# Nanobody swaps against a DUF1033 family protein

The target is a DUF1033 family protein from an unclassified Sporosarcina.

Target sequence: MYEVVYMKADFEPWWMFEEWREYSVTSKTFTDSQSMQEHLQQLIEEMLPQFDYYEHRKGCFHAFWSDSEKHYCEGCEGDSQIYHGIIVLFNDRPNLS

Starting nanobody, numbered sequentially along the chain: QVQLQESGGGLVQAGGSLRLSCAASGSTSSIRIMGWYRQAPGKEREFVATISRRGRTAYADSVKGRFTISRDNAKNTVYLQMNSLKPEDTAVYYCAVDTKGSYSPYDDFDYWGQGTQVTVSS

A model of the two together, with the target as the first chain:
Amino acid sequence: MYEVVYMKADFEPWWMFEEWREYSVTSKTFTDSQSMQEHLQQLIEEMLPQFDYYEHRKGCFHAFWSDSEKHYCEGCEGDSQIYHGIIVLFNDRPNLS
Amino acid sequence: QVQLQESGGGLVQAGGSLRLSCAASGSTSSIRIMGWYRQAPGKEREFVATISRRGRTAYADSVKGRFTISRDNAKNTVYLQMNSLKPEDTAVYYCAVDTKGSYSPYDDFDYWGQGTQVTVSS
């Protein structure tokens, strides 16, 4: 069972902090890799023009961000960068490649 | 530049505990994520735990429930409390920090300490 999770957080998706699912905005599940890959490709293509920066890691973590999207962090030394993340899971674990 | 110094390693019996410390110095205001990695002889370096400035944590499955990472932002120091130690926890433990901006992180951290030996005897 594949899952593609879109999340929004003040950390990149590849850190996988224990509460990371609290930042999930949407998700979609797939039984086969090809359908998952087609959805992932479409999502990336939709997001690329919306953000200034994009990076991916280990085949399953994708981060999109812009310098202008930050939120003030009262317990920090200023603003925190906001990341729009995609995580691809297989059987509830990162789909590493 | 950031310099890291680990301490607290040693020899301990299985079932015992150790607490590691790592103090950061230099350009410490840029530190975002701090973490611990370990390397046993003949093996690749592996992830142990990470902690963000806000205290968000992640652990490797092999140490979850036994190890606790914490940090003191005022002292720029990260700690690893290791309980219920097993012989397979024997390794050199490395402190690491991430200071890179949002546009270019690797899986690897920017700065690494020299390492501290932990030996768990059966």

All structures and effects described here were predicted by computation, and none was measured.

## Across the three CDR loops

Under Ser29Arg/Tyr106Arg, the predicted affinity hardly moved. Position 29 in CDR1 had no stable contact with the target as either residue. In CDR3, Tyr106 had only grazed the target's Arg57, and arginine lost that touch. The binder's Asp107 also lost its salt bridge to the target's Lys58, apparently at little cost. The starting design remained the baseline.

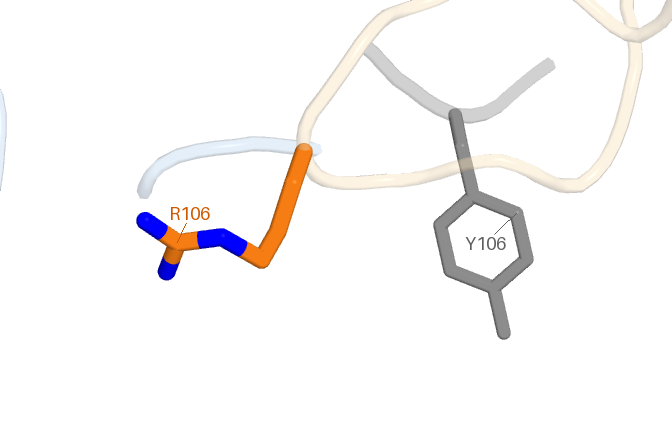
Tyr106Arg, with the old binder laid onto the new pose, the old side chain gray and the new one orange; target residues, blue in close-ups, are too distant to be drawn here. Here and below, any dashes link polar atoms that lie close in one sampled model; the text goes by what most predictions agree on, which may be fewer bonds.

Consider Arg32Trp/Ser52Thr, which greatly worsened predicted binding. In the baseline, Arg32 of CDR1 formed a salt bridge with the target's Glu12, and Ser52 of CDR2 rested against the target's Phe17. The mutant could not be placed reliably, so its contacts were unknown. Losing the charge or crowding Phe17 with a branched side chain could each have been responsible.

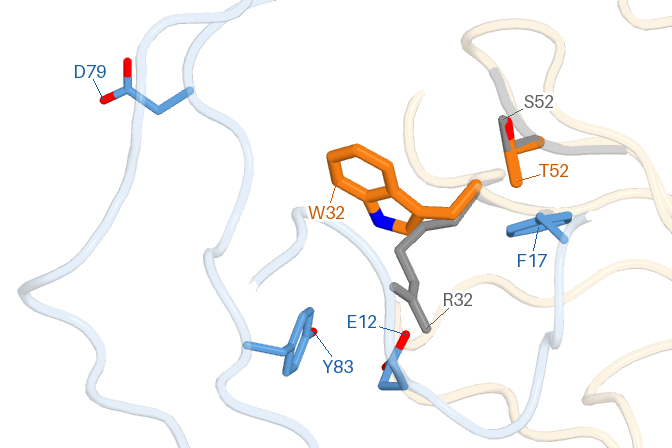
Arg32Trp/Ser52Thr laid onto the earlier design's pose, with the target's Glu12, Phe17, Asp79 and Tyr83.

What Arg56Gly/Pro105Phe did to modelled binding was leave it about as it was. Arg56 in CDR2 had paired with the target's Asp10, lain against Phe11 and Phe17, and hydrogen-bonded to Tyr23; glycine only brushed Phe17 and Glu19. In CDR3, Phe105 lost proline's faint contact with the target's Trp14 and Arg57, and the bridge from Asp107 to the target's Lys58 went too. However, the pose shifted and the binder's Arg53 gained a hydrogen bond to the target's Ser80, which may have compensated. Neither swap was kept.

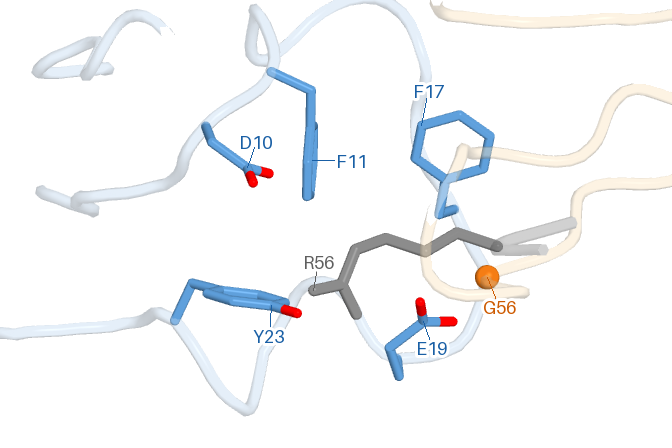
Arg56Gly, with the target's Asp10, Phe11, Phe17, Glu19 and Tyr23.

Under Ile51Glu/Tyr106Ser, the computed affinity stayed about level, and the baseline stood. Ile51 in CDR2 and Tyr106 had only skimmed the target's Phe17 and Arg57, respectively, and neither replacement made a lasting contact. Asp107 again let go of the target's Lys58. These marginal contacts seemed dispensable.

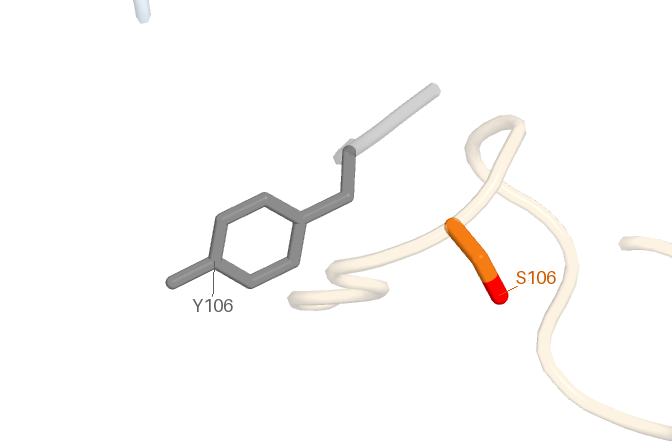
Tyr106Ser, with the old binder laid onto the new pose and no target residue near enough to draw.

Consider Ser52Arg/Tyr103Arg, which sharply weakened predicted binding. Ser52 had sat against the target's Phe17, while Tyr103 in CDR3 had lightly touched its Glu55. No trustworthy pose emerged for the mutant. A long, positive side chain may have fitted poorly in serine's place, but the two swaps could not be judged separately.

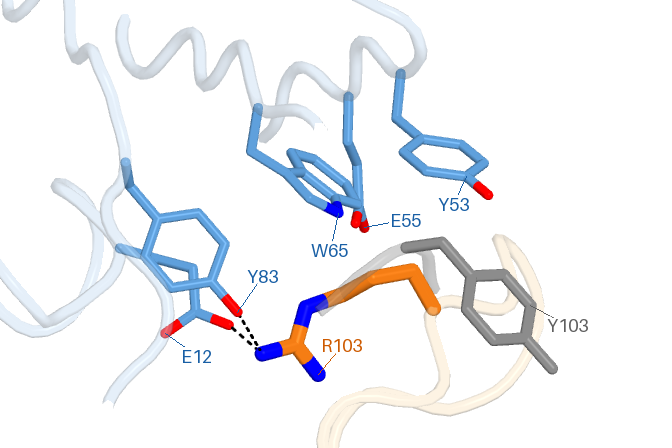
Tyr103Arg, with the target's Glu12, Tyr53, Glu55, Trp65 and Tyr83.

## Around the target's Trp15 and Phe17

What Phe109Leu did to predicted binding was leave it essentially unchanged. Both residues at this CDR3 position lay against the target's Trp15, suggesting that a hydrophobic side chain could serve without being aromatic. The baseline kept Phe109.

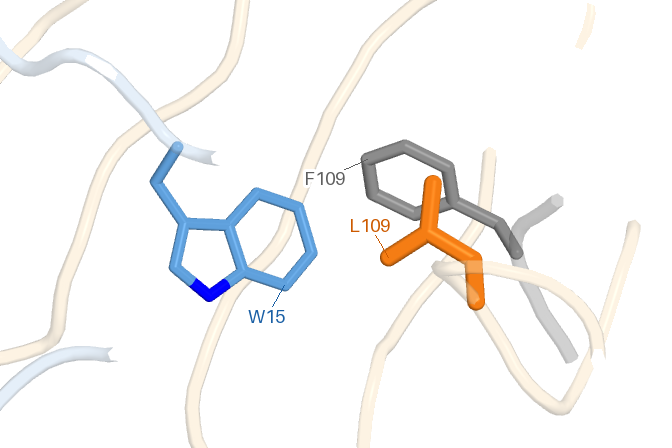
Phe109Leu, with the target's Trp15.

Under Ser52Asp, the predicted affinity rose greatly. Aspartate stayed against the target's Phe17, as serine had. The contacts changed in CDR3 instead, where Asp108 gained a salt bridge to the target's Arg57 and Asp107 lost its bridge to Lys58. That exchange did not clearly explain so large a gain. One possibility was that a short, negative side chain helped organize the arginine-rich CDR2 loop. This mutant became the baseline.

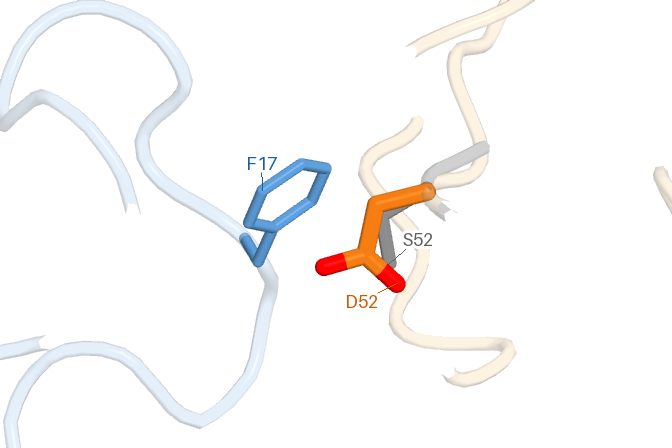
Ser52Asp, with the target's Phe17.

Consider Arg32Lys/Arg56Tyr, which made modelled binding far worse. Although still positive, Lys32 did not hold the salt bridge to the target's Glu12. Tyr56 lay against the target's Phe11, Phe17, Glu19 and Tyr23 and kept the hydrogen bond to Tyr23, but could not replace the bridge to Asp10. The pose also shifted. Since an earlier mutant had tolerated losing Arg56, suspicion fell on position 32, though neither swap was isolated.

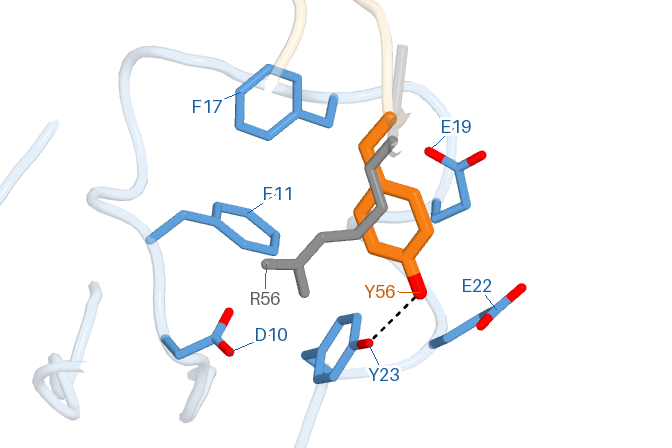
Arg56Tyr, with the target's Asp10, Phe11, Phe17, Glu19, Glu22 and Tyr23.

What Asp98Gly did to predicted binding was weaken it severely. Asp98 in CDR3 had rested against the target's Trp15, and glycine had no side chain to fill that space. Glycine also frees the backbone, so a looser CDR3 may have added to the cost.

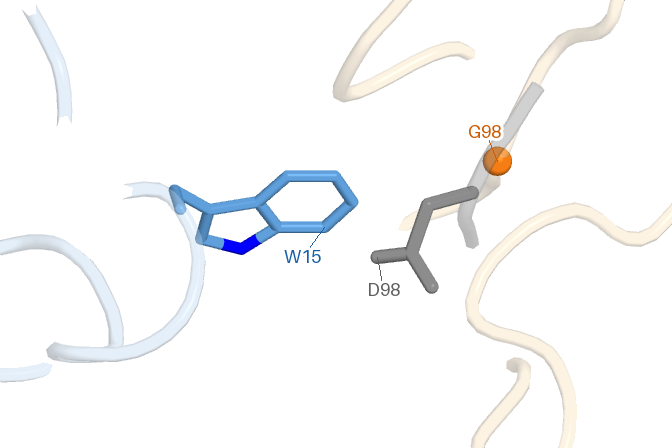
Asp98Gly, with the target's Trp15.

Under Ala58Val/Tyr103Phe, the computed affinity fell. Position 103 had no stable target contact before or after. In CDR2, Val58 kept alanine's contact with the target's Phe17 and also reached Glu18. Meanwhile, the binder's Tyr59 came away from Glu18, and framework residue Asp61 lost its salt bridge to the target's Arg93. The larger valine may have pushed this stretch away, gaining a contact at its neighbors' expense.

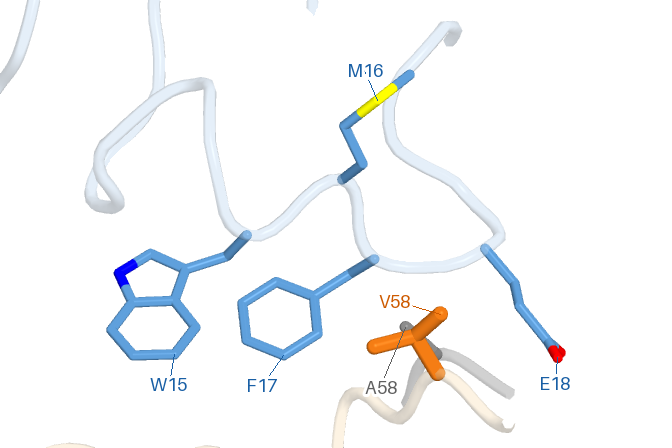
Ala58Val, with the target's Trp15, Met16, Phe17 and Glu18.

## CDR2 and the contact with the target's Glu12

Consider Thr57Pro/Tyr106Lys, which improved predicted binding. Pro57 in CDR2 preserved threonine's backbone-to-backbone hydrogen bond with the target's Glu18 and also nestled against that residue. Proline restricts the backbone and may have steadied a shape already suited to this bond. Position 106 had no stable contact before or after, so proline was the likelier contributor, though it was not tested alone. Both swaps entered the baseline.

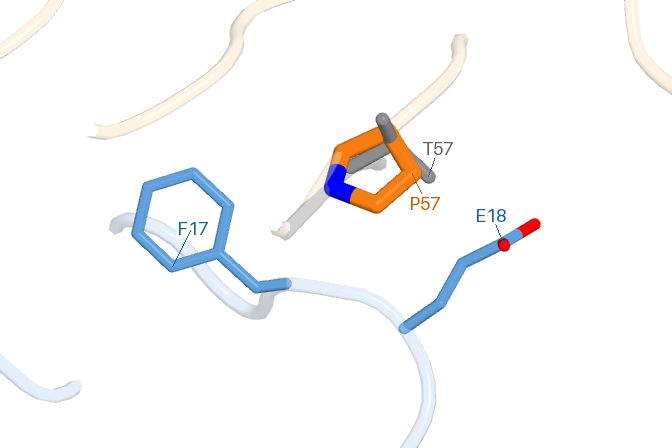
Thr57Pro, with the target's Phe17 and Glu18.

What Arg32Thr/Tyr103Ile did to modelled binding was weaken it. Short, neutral Thr32 lost the salt bridge to the target's Glu12. Ile103 brushed the target's Glu55 and Arg57, where tyrosine had made no lasting contact, while the binder's Asp98 slipped off the target's Trp15. The faint new contacts apparently did not offset these losses.

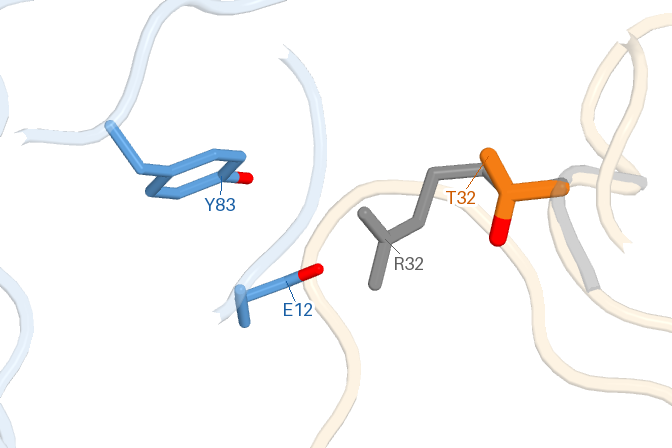
Arg32Thr, with the target's Glu12 and Tyr83.

Under Ile51Trp/Arg53Phe, the predicted affinity dropped steeply. In the baseline, Ile51 grazed the target's Phe17 and Arg53 lay against its Cys76. The mutant's placement was too uncertain for contacts to be read. Two bulky rings may have distorted CDR2, and phenylalanine also removed a positive charge facing an acidic region of the target.

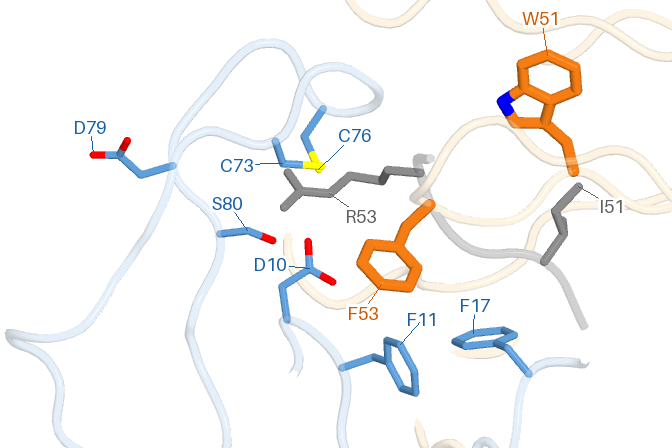
Ile51Trp/Arg53Phe, with the target's Asp10, Phe11, Phe17, Cys73, Cys76, Asp79 and Ser80.

Consider Asp52Asn, which worsened computed binding. Asparagine is about the size of aspartate and still met the target's Phe17, but it carries no charge. The binder's Arg56 gave up its contacts with the target's Asp10, Phe11 and Tyr23 and paired with Glu22 instead. This suggested that the negative charge helped orient Arg56, although that could not be the whole story, since Arg56 had made its original contacts alongside Ser52 as well.

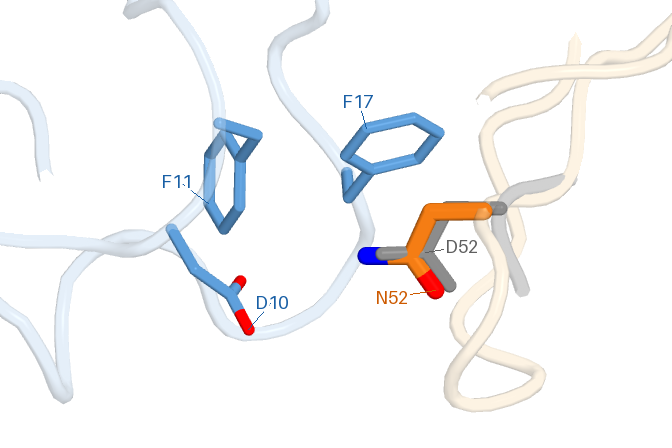
Asp52Asn, with the target's Asp10, Phe11 and Phe17.

What Ile51Tyr did to predicted binding was weaken it greatly. Tyrosine lost only a glancing contact with the target's Phe17, too little to explain the result. Glutamate had been tolerated here in a double mutant, whereas both mutants with a large ring fared badly. The likelier problem was therefore bulk disturbing the support beneath CDR2.

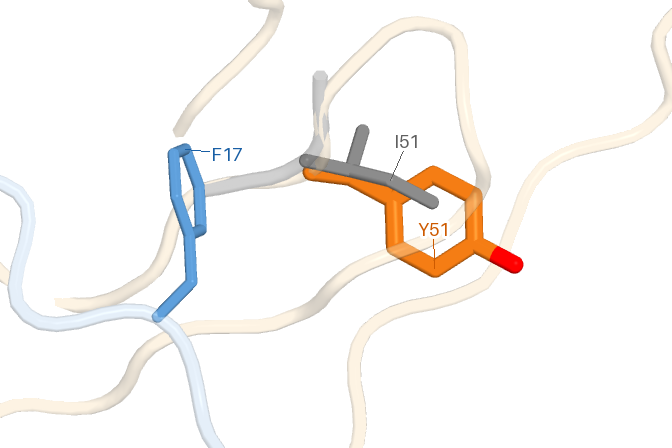
Ile51Tyr, with the target's Phe17.

Under Arg32Asn/Arg53Val, the modelled affinity fell a long way. The swaps replaced the arginines that had met the target's Glu12 and Cys76, and no dependable pose was found. Shorter, neutral side chains plausibly lacked the reach and charge for this surface, but the share of each swap was unknown.

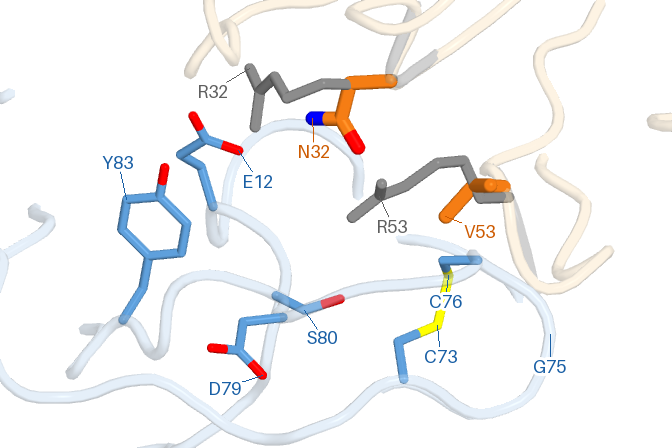
Arg32Asn/Arg53Val laid onto the earlier design's pose, with the target's Glu12, Cys73, Gly75, Cys76, Asp79, Ser80 and Tyr83.

## CDR1 and CDR3 at the target's Trp15

Consider Ile33Val/Phe109Met, which strengthened predicted binding. Val33 in CDR1 kept isoleucine's contacts with the target's Trp15 and Phe17, and Met109 kept phenylalanine's contact with Trp15. Elsewhere, the binder's Arg32 gained a hydrogen bond to the target's Tyr83, and Arg54 settled against the target's Cys76. A smaller side chain paired with a more flexible one may have let the binder sit more snugly, though neither could be credited alone. Both swaps were kept.

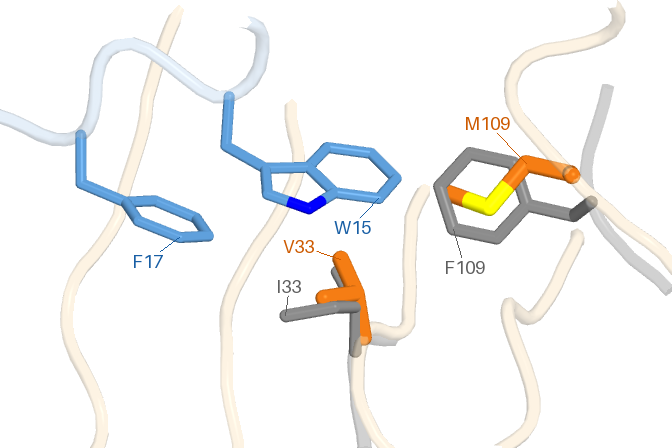
Ile33Val/Phe109Met, with the target's Trp15 and Phe17.

## The whole interface

The best design overall carried Ile33Val/Ser52Asp/Thr57Pro/Tyr106Lys/Phe109Met. It was predicted to bind far better than the starting nanobody, and its interface was modelled with confidence.

Final sequence: QVQLQESGGGLVQAGGSLRLSCAASGSTSSIRVMGWYRQAPGKEREFVATIDRRGRPAYADSVKGRFTISRDNAKNTVYLQMNSLKPEDTAVYYCAVDTKGSYSPKDDMDYWGQGTQVTVSS

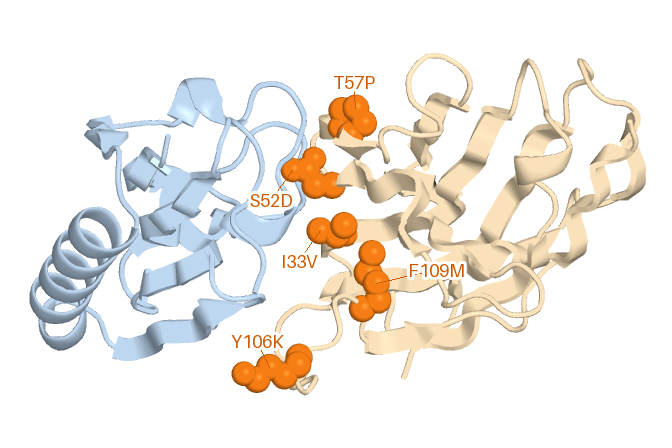
The whole final complex, with the target pale blue, the binder pale orange and the side chains that differ from the start as orange spheres.

The predictions favored close, modestly sized side chains around the target's Trp15 and Phe17. The binder's Val33 touched both, Thr50, Asp98 and Met109 met Trp15, and Asp52 and Ala58 met Phe17. Position 109 accepted several hydrophobic residues, while position 52 did best as aspartate, ahead of both serine and asparagine. At the target's Glu18, the favored design offered the backbone and ring of Pro57, together with Tyr59.

Around this center, the models favored complementary charges. The binder's Arg32 paired with the target's Glu12, Arg54 and Arg56 paired with Asp10, and Arg53 and Arg54 lay against Cys76. Every mutant lacking Arg32 or Arg53 was predicted to bind worse, though each carried a second swap, whereas Arg56 was expendable in one shifted pose. The binder's Asp61 answered the target's Arg93, and Asp108 answered its Arg57 and Lys58. Position 106 tolerated varied side chains.

Single swaps in the models argued against tyrosine at binder position 51, glycine at 98 and loss of the negative charge at 52. With less certainty, the double mutants also argued against replacing Arg32, even with lysine, against threonine or arginine at 52, and against enlarging Ala58.